Biochemist: The target is an Asp23/Gls24 family envelope stress response protein from Caldisericota.

Target sequence: MSKVIISEEAIESMILNATLGVEGVLDTWKGFEEYIPYMNKDRQHPHGIDFMLADNKLTITVFVIVKYDYNLKKIGEEIQNQIKSQIESMTPFTVTDVNVIIEDIIAQDAIRKK

Starting minibinder: DKKLYIAYFKMVDGKTEAYLVLKDTGEKIKLEKNAELTSELVKDDDGKLEIVLVVIDKDENGNVIDVAFFKLV

Where is the site?

Structural biologist: Along the target's strand around Val100 and Ile102, and the neighboring helix bearing Leu72, Lys73 and Gln80. Every structure and binding effect here is computed, not measured. Mutations are always in the binder, and the parent sequence is the best design so far.

Biochemist: Where does alanine 7 to serine, phenylalanine 9 to histidine, leucine 37 to phenylalanine and leucine 53 to glycine land against the parent sequence?

Structural biologist: Below it, in the prediction. In the binder's first strand, Phe9 nestles among the target's Leu72, Lys73, Gly76, Val100 and Ile102. Polar His9 loses packing against Leu72 and Val100, a plausible cost, though four mutations share the result.

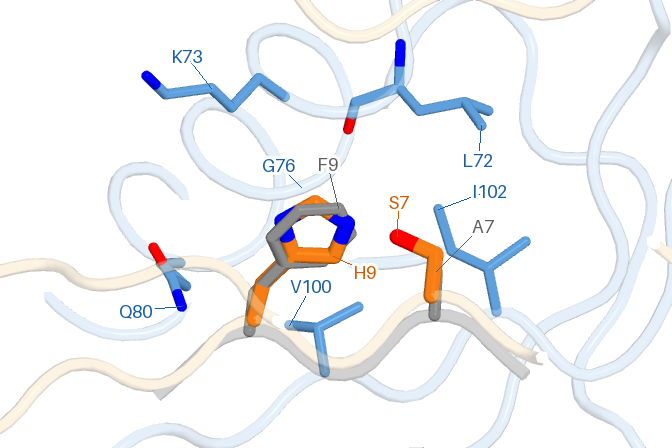
Phenylalanine 9 to histidine and alanine 7 to serine near the target's Val100 and Ile102, with old side chains gray, new ones orange and target residues blue. Only one of the repeated predictions is pictured each time, with dashes for its possible hydrogen bonds; the text goes by what most predictions agree on, which may be fewer bonds.

Biochemist: Is threonine 16 to asparagine, leucine 22 to aspartate and serine 39 to leucine better, worse or the same?

Structural biologist: Far worse, with no reliable complex predicted. Thr16 normally hydrogen-bonds to the target's Gln80, and little Ser39 fits against its Tyr68 and Ile105, where leucine might crowd.

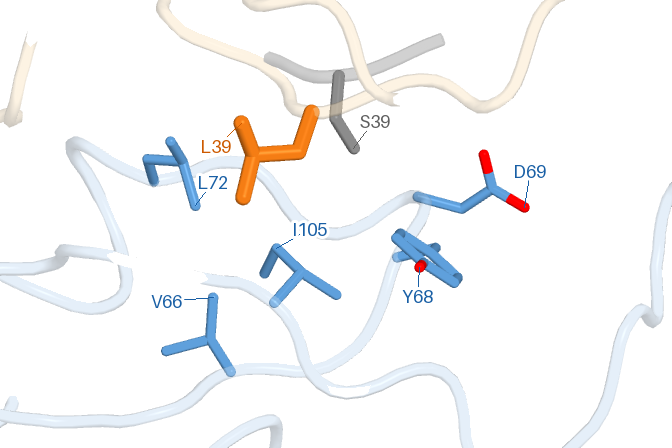
Serine 39 to leucine beside the target's Tyr68 and Ile105.

Biochemist: Is it a worse binder after leucine 37 to lysine?

Structural biologist: Yes, predicted to be far worse, with no dependable placement. Leu37 meets the target's Leu72 through both backbone and side chain, and that greasy contact probably tolerates charge poorly.

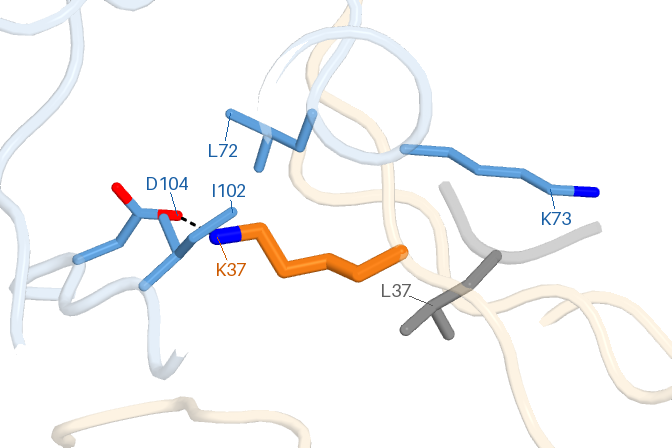
Leucine 37 to lysine near the target's Leu72 and Lys73.

Biochemist: Does alanine 7 to proline make it less sticky?

Structural biologist: No, stickier in the model, so it is kept. Proline preserves the packing and backbone hydrogen bond with the target's Ile102, while binder Lys23 newly touches the target's Glu33. The ring may stiffen the strand in a suitable shape.

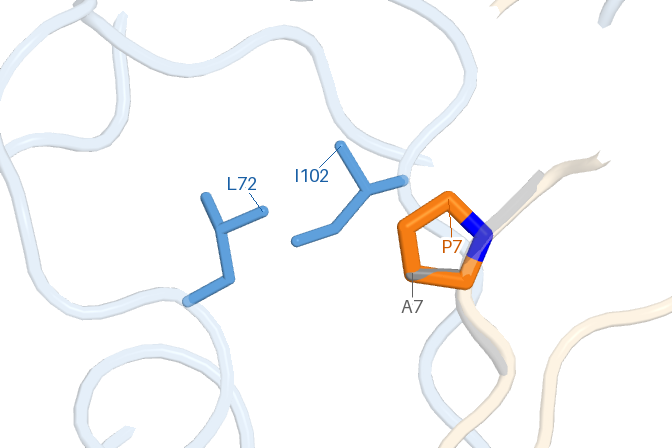
Alanine 7 to proline beside the target's Leu72 and Ile102.

Biochemist: What do threonine 16 to lysine, asparagine 61 to aspartate and leucine 72 to phenylalanine do to affinity?

Structural biologist: They lower predicted affinity sharply, leaving the arrangement uncertain. Thr16's bond to the target's Gln80 and binder Leu72's fit against its Asp104 and Ile105 are both at stake.

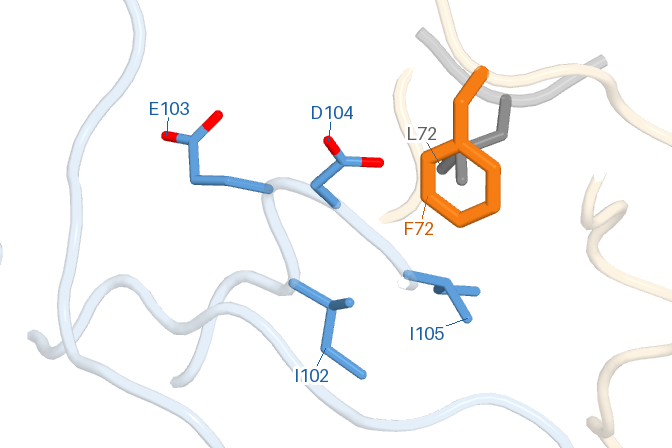
Leucine 72 to phenylalanine, overlaid on the earlier design's pose, near the target's Asp104 and Ile105.

Biochemist: Where does phenylalanine 9 to arginine land?

Structural biologist: Far below the parent sequence, with no credible complex predicted. A charged group presumably suits the largely nonpolar pocket badly.

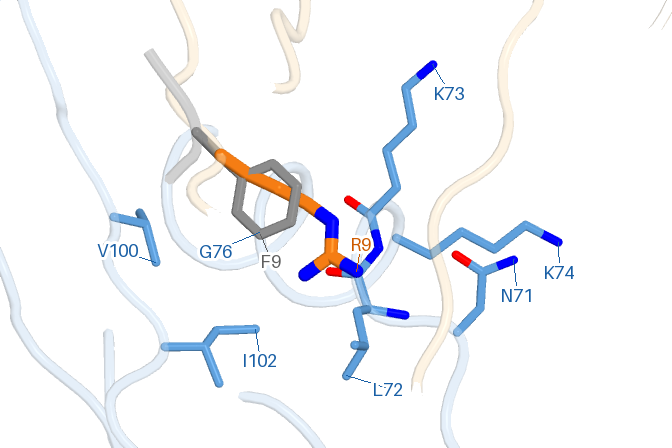
Phenylalanine 9 to arginine, overlaid on the earlier design's pose, near the target's Leu72, Val100 and Ile102.

Biochemist: Is tyrosine 8 to isoleucine, methionine 11 to leucine and leucine 37 to serine better, worse or the same?

Structural biologist: Far worse in the model, which cannot place it reliably. In the parent sequence, Tyr8 covers the target's Asn99 and Ile101, and Met11 its Gln80 and Val98. Serine also strips Leu37's hydrophobic bulk, so any could matter.

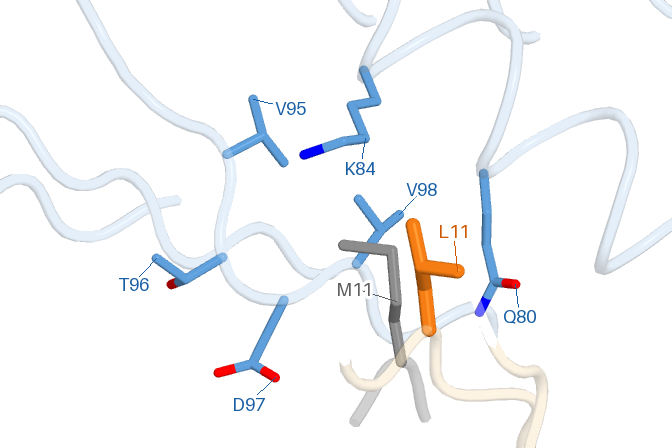
Methionine 11 to leucine near the target's Gln80 and Val98.

Biochemist: Is it a worse binder after proline 7 to methionine, phenylalanine 9 to threonine and aspartate 24 to tryptophan?

Structural biologist: Yes, far worse by prediction. Met7 reaches the target's Leu72 and Lys73, but Thr9, though hydrogen-bonded to Gln80 and Val100, loses all the ring's packing. The vacated pocket is the likely problem.

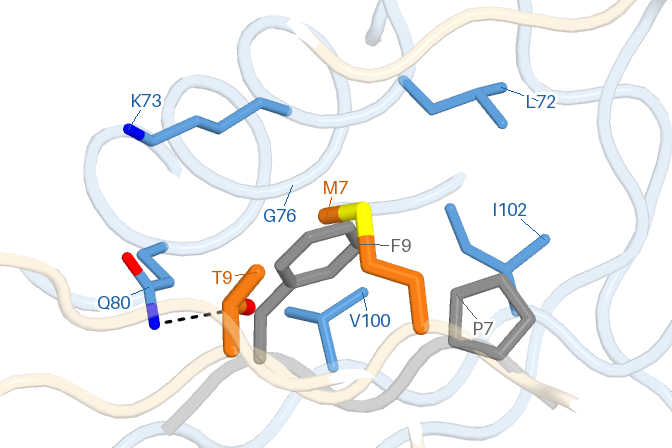
Phenylalanine 9 to threonine and proline 7 to methionine near the target's Leu72 and Ile102.

Biochemist: Does threonine 25 to phenylalanine make it less sticky?

Structural biologist: Yes, less sticky in the model. This loop threonine grazes the target's Tyr35. Phenylalanine finds no lasting partner, and binder Lys23 leaves the target's Glu33, perhaps because the loop shifts.

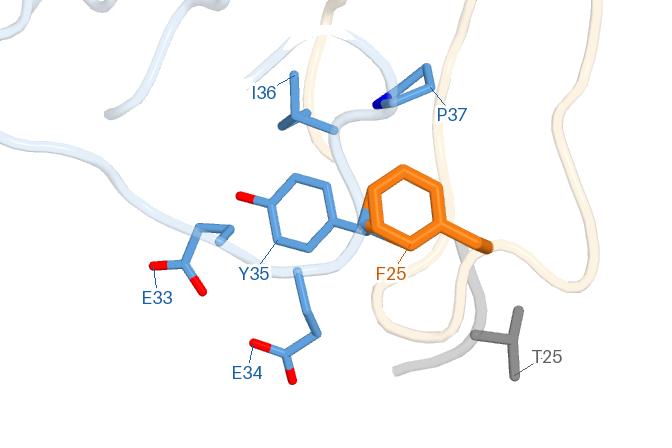
Threonine 25 to phenylalanine near the target's Glu33 and Tyr35.

Biochemist: What do valine 12 to serine, leucine 22 to glutamate and lysine 23 to arginine do to affinity?

Structural biologist: They raise predicted affinity, and all carry forward. Ser12 gains a hydrogen bond to the target's Asp97. Arg23 trades the target's Glu33 for a salt bridge and backbone bond with Glu103, while Glu22 makes no contact. Binder Asp13 also pairs with the target's Thr96 backbone. Together these may outweigh Thr16's lost contacts.

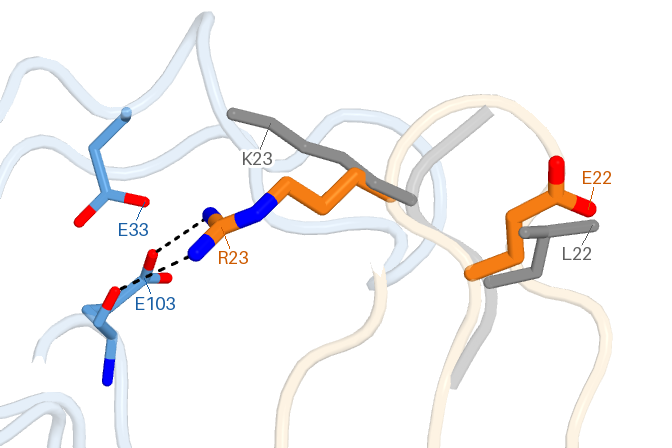
Lysine 23 to arginine and leucine 22 to glutamate, with the target's Glu33 and Glu103.

Biochemist: Where does tyrosine 8 to phenylalanine, aspartate 13 to asparagine, glutamate 32 to glutamine and lysine 33 to leucine land?

Structural biologist: Below the parent sequence, as modelled. Phe8 adds the target's Pro37 and Tyr38, Gln32 gains a backbone bond to its Lys73, and the other two keep theirs. The contacts don't explain the drop.

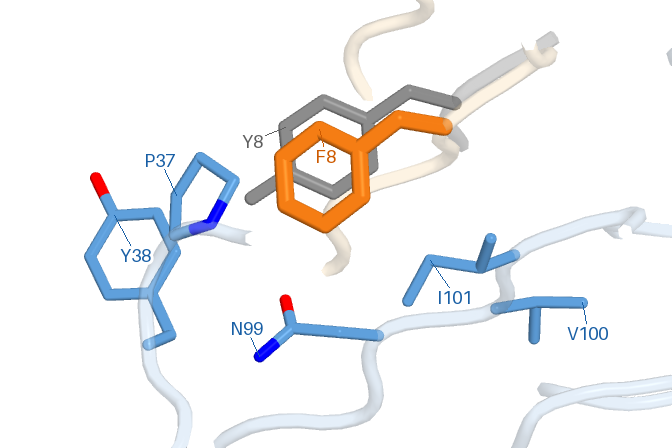
Tyrosine 8 to phenylalanine near the target's Tyr38, Asn99 and Ile101.

Biochemist: Is lysine 48 to glutamate better, worse or the same?

Structural biologist: Predicted to be about the same, and not kept. Neither charge engages the target from this strand position.

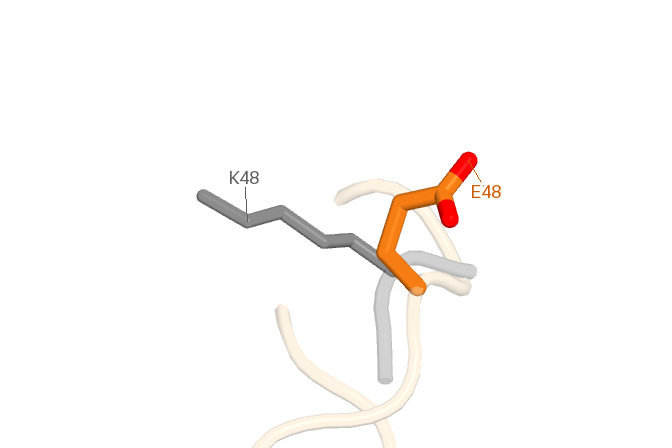
Lysine 48 to glutamate, with no target residue close enough to draw.

Biochemist: Is it a worse binder after phenylalanine 9 to tryptophan, arginine 23 to tryptophan and leucine 49 to asparagine?

Structural biologist: Yes, computed to be far worse. Trp9 still occupies the pocket but loses the backbone bond to the target's Gln80, and Trp23 abandons its Glu103. Either could contribute, as could Asn49, which is off the interface.

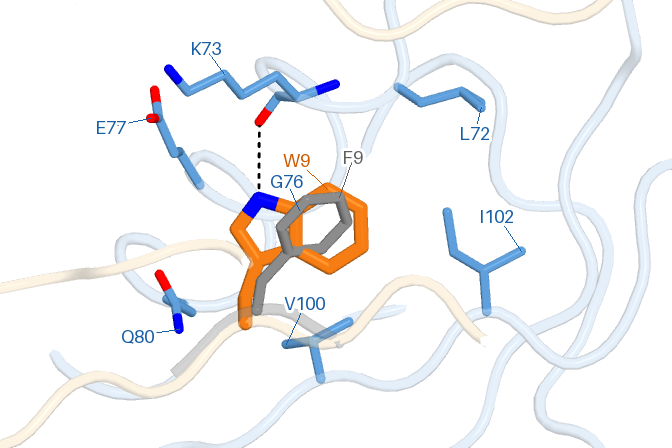
Phenylalanine 9 to tryptophan among the target's Leu72, Gln80 and Ile102.

Biochemist: Does isoleucine 65 to leucine make it less sticky?

Structural biologist: No, about equally sticky in the model. Both side chains stay clear of the target, and the parent sequence stands.

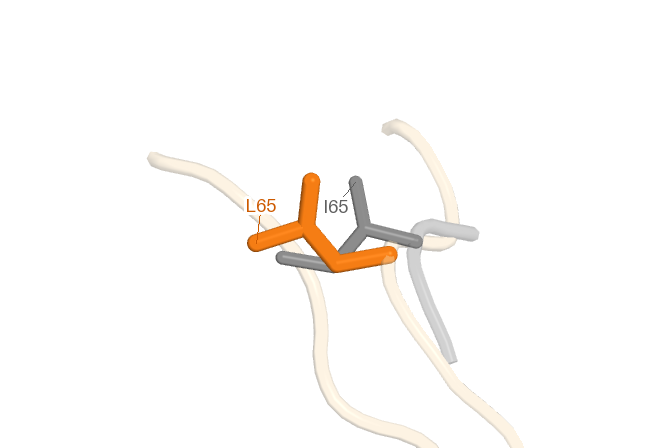
Isoleucine 65 to leucine, with no target residue close enough to draw.

Biochemist: What does phenylalanine 69 to tyrosine do to affinity?

Structural biologist: Nothing meaningful is predicted, so it is set aside. The added hydroxyl finds no target partner.

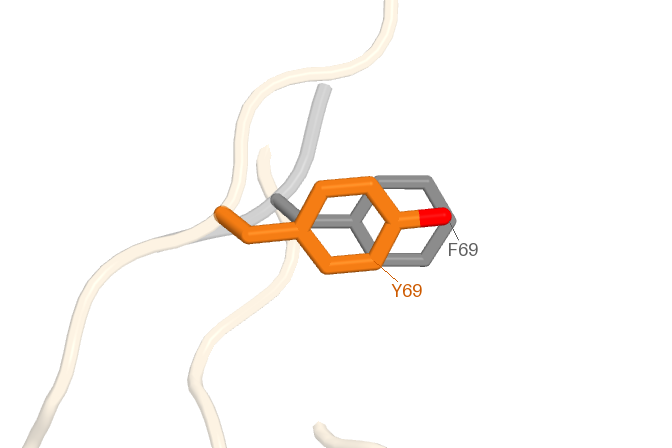
Phenylalanine 69 to tyrosine, with no target residue close enough to draw.

Biochemist: Where does leucine 4 to serine, glutamate 50 to isoleucine, phenylalanine 69 to tyrosine and valine 73 to asparagine land?

Structural biologist: Above the parent sequence in the prediction, and it takes over. Only position 73 even brushes the target, at Glu103 and Asp104 before and just Asp104 after, so contacts don't explain the gain. Tyr69 alone was neutral, which points toward the others.

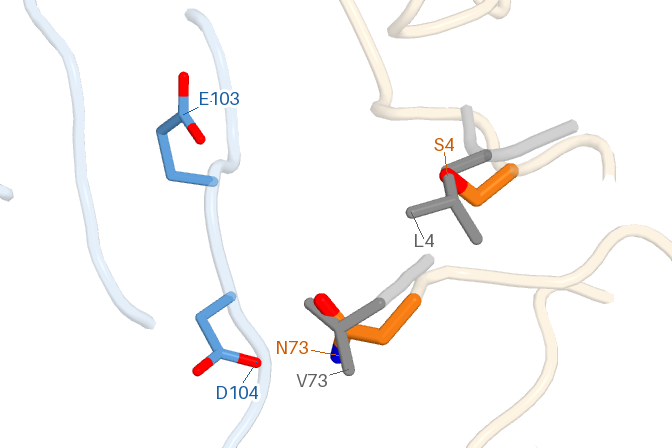
Valine 73 to asparagine and leucine 4 to serine, with the target's Glu103 and Asp104.

Biochemist: Is phenylalanine 9 to histidine, arginine 23 to lysine, leucine 37 to phenylalanine and leucine 53 to glutamate better, worse or the same?

Structural biologist: Far worse, with no trustworthy complex predicted. The variant alters the pocket residue, the partner of the target's Glu103 and the contact with its Leu72 together, so no single cause emerges.

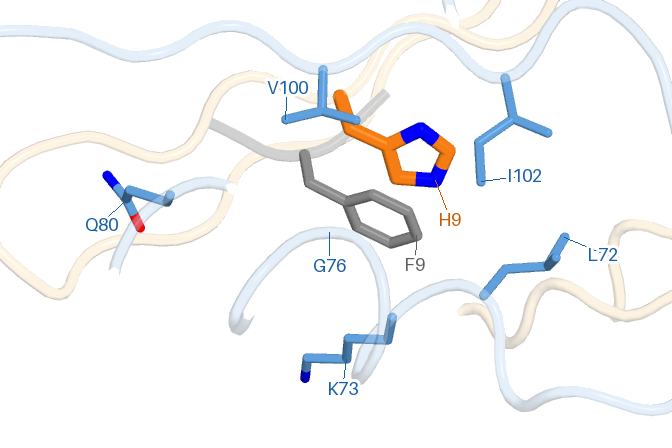
Phenylalanine 9 to histidine near the target's Leu72, Val100 and Ile102.

Biochemist: Is it a worse binder after isoleucine 6 to tyrosine, threonine 38 to tryptophan, glutamate 40 to lysine and isoleucine 51 to phenylalanine?

Structural biologist: No, predicted binding is about the same, so the parent sequence stays. Trp38 gains the target's Tyr70 and Asn71, and Phe51 spreads from Ile105 to Tyr68, Ile106 and Ala107, while binder Ser39 loses Tyr68. More contact brings no net benefit here.

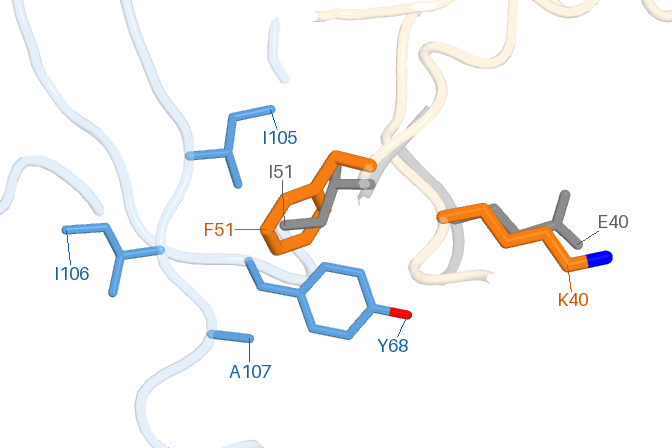
Isoleucine 51 to phenylalanine and glutamate 40 to lysine near the target's Tyr68 and Ile105.

Biochemist: Does phenylalanine 9 to tyrosine make it less sticky?

Structural biologist: Yes, less sticky as modelled. Tyr9 hydrogen-bonds to the target's Lys73 backbone but loses packing against Val100 and the bond to Gln80. Binder Ala35 also releases Lys73. Accommodating the hydroxyl seems to disturb the fit.

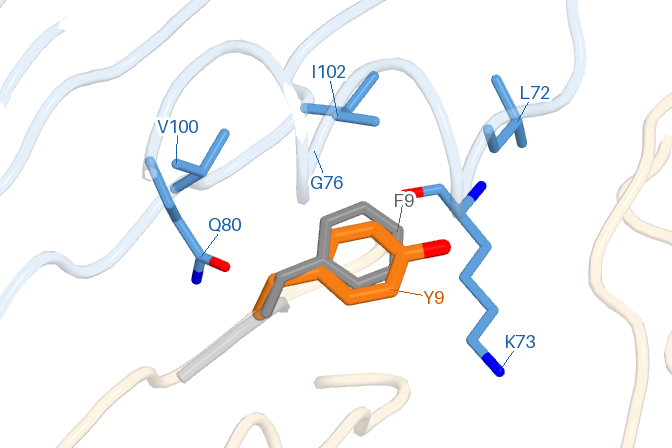
Phenylalanine 9 to tyrosine among the target's Lys73, Gln80 and Val100.

Biochemist: Which design is best overall?

Structural biologist: The one combining Ser4, Pro7, Ser12, Glu22, Arg23, Ile50, Tyr69 and Asn73. It is predicted to bind far better than the start, with a confidently modelled interface.

Final sequence: DKKSYIPYFKMSDGKTEAYLVERDTGEKIKLEKNAELTSELVKDDDGKLIIVLVVIDKDENGNVIDVAYFKLN

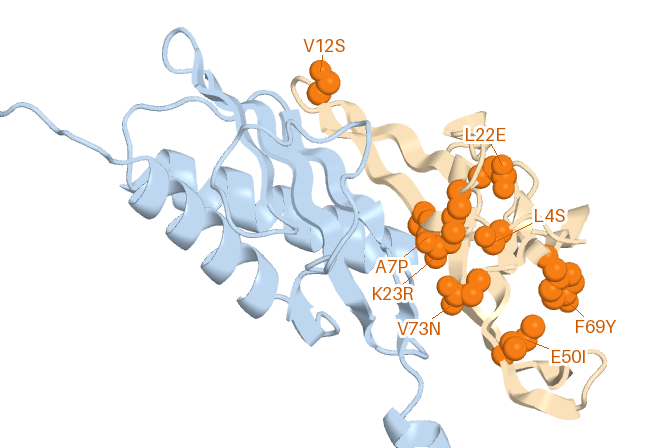
The final complex, target pale blue and binder pale orange, with side chains that differ from the start as orange spheres.

Biochemist: What does this target want from a binder?

Structural biologist: The predictions favor a strand whose backbone pairs with the target's Thr96, Val98, Val100 and Ile102. It carries proline at 7 and phenylalanine at 9, filling the pocket between the target's helix and strand, with Tyr8 and Met11 alongside. Hydrophobic Leu37 covers the target's Leu72. At the edges, Ser12 and Arg23 complement its acidic Asp97 and Glu103, though they arrived together.

The predictions argue against charge at binder positions 9 and 37, phenylalanine at 25, and even a hydroxyl on Phe9: every variant replacing that residue fares worse.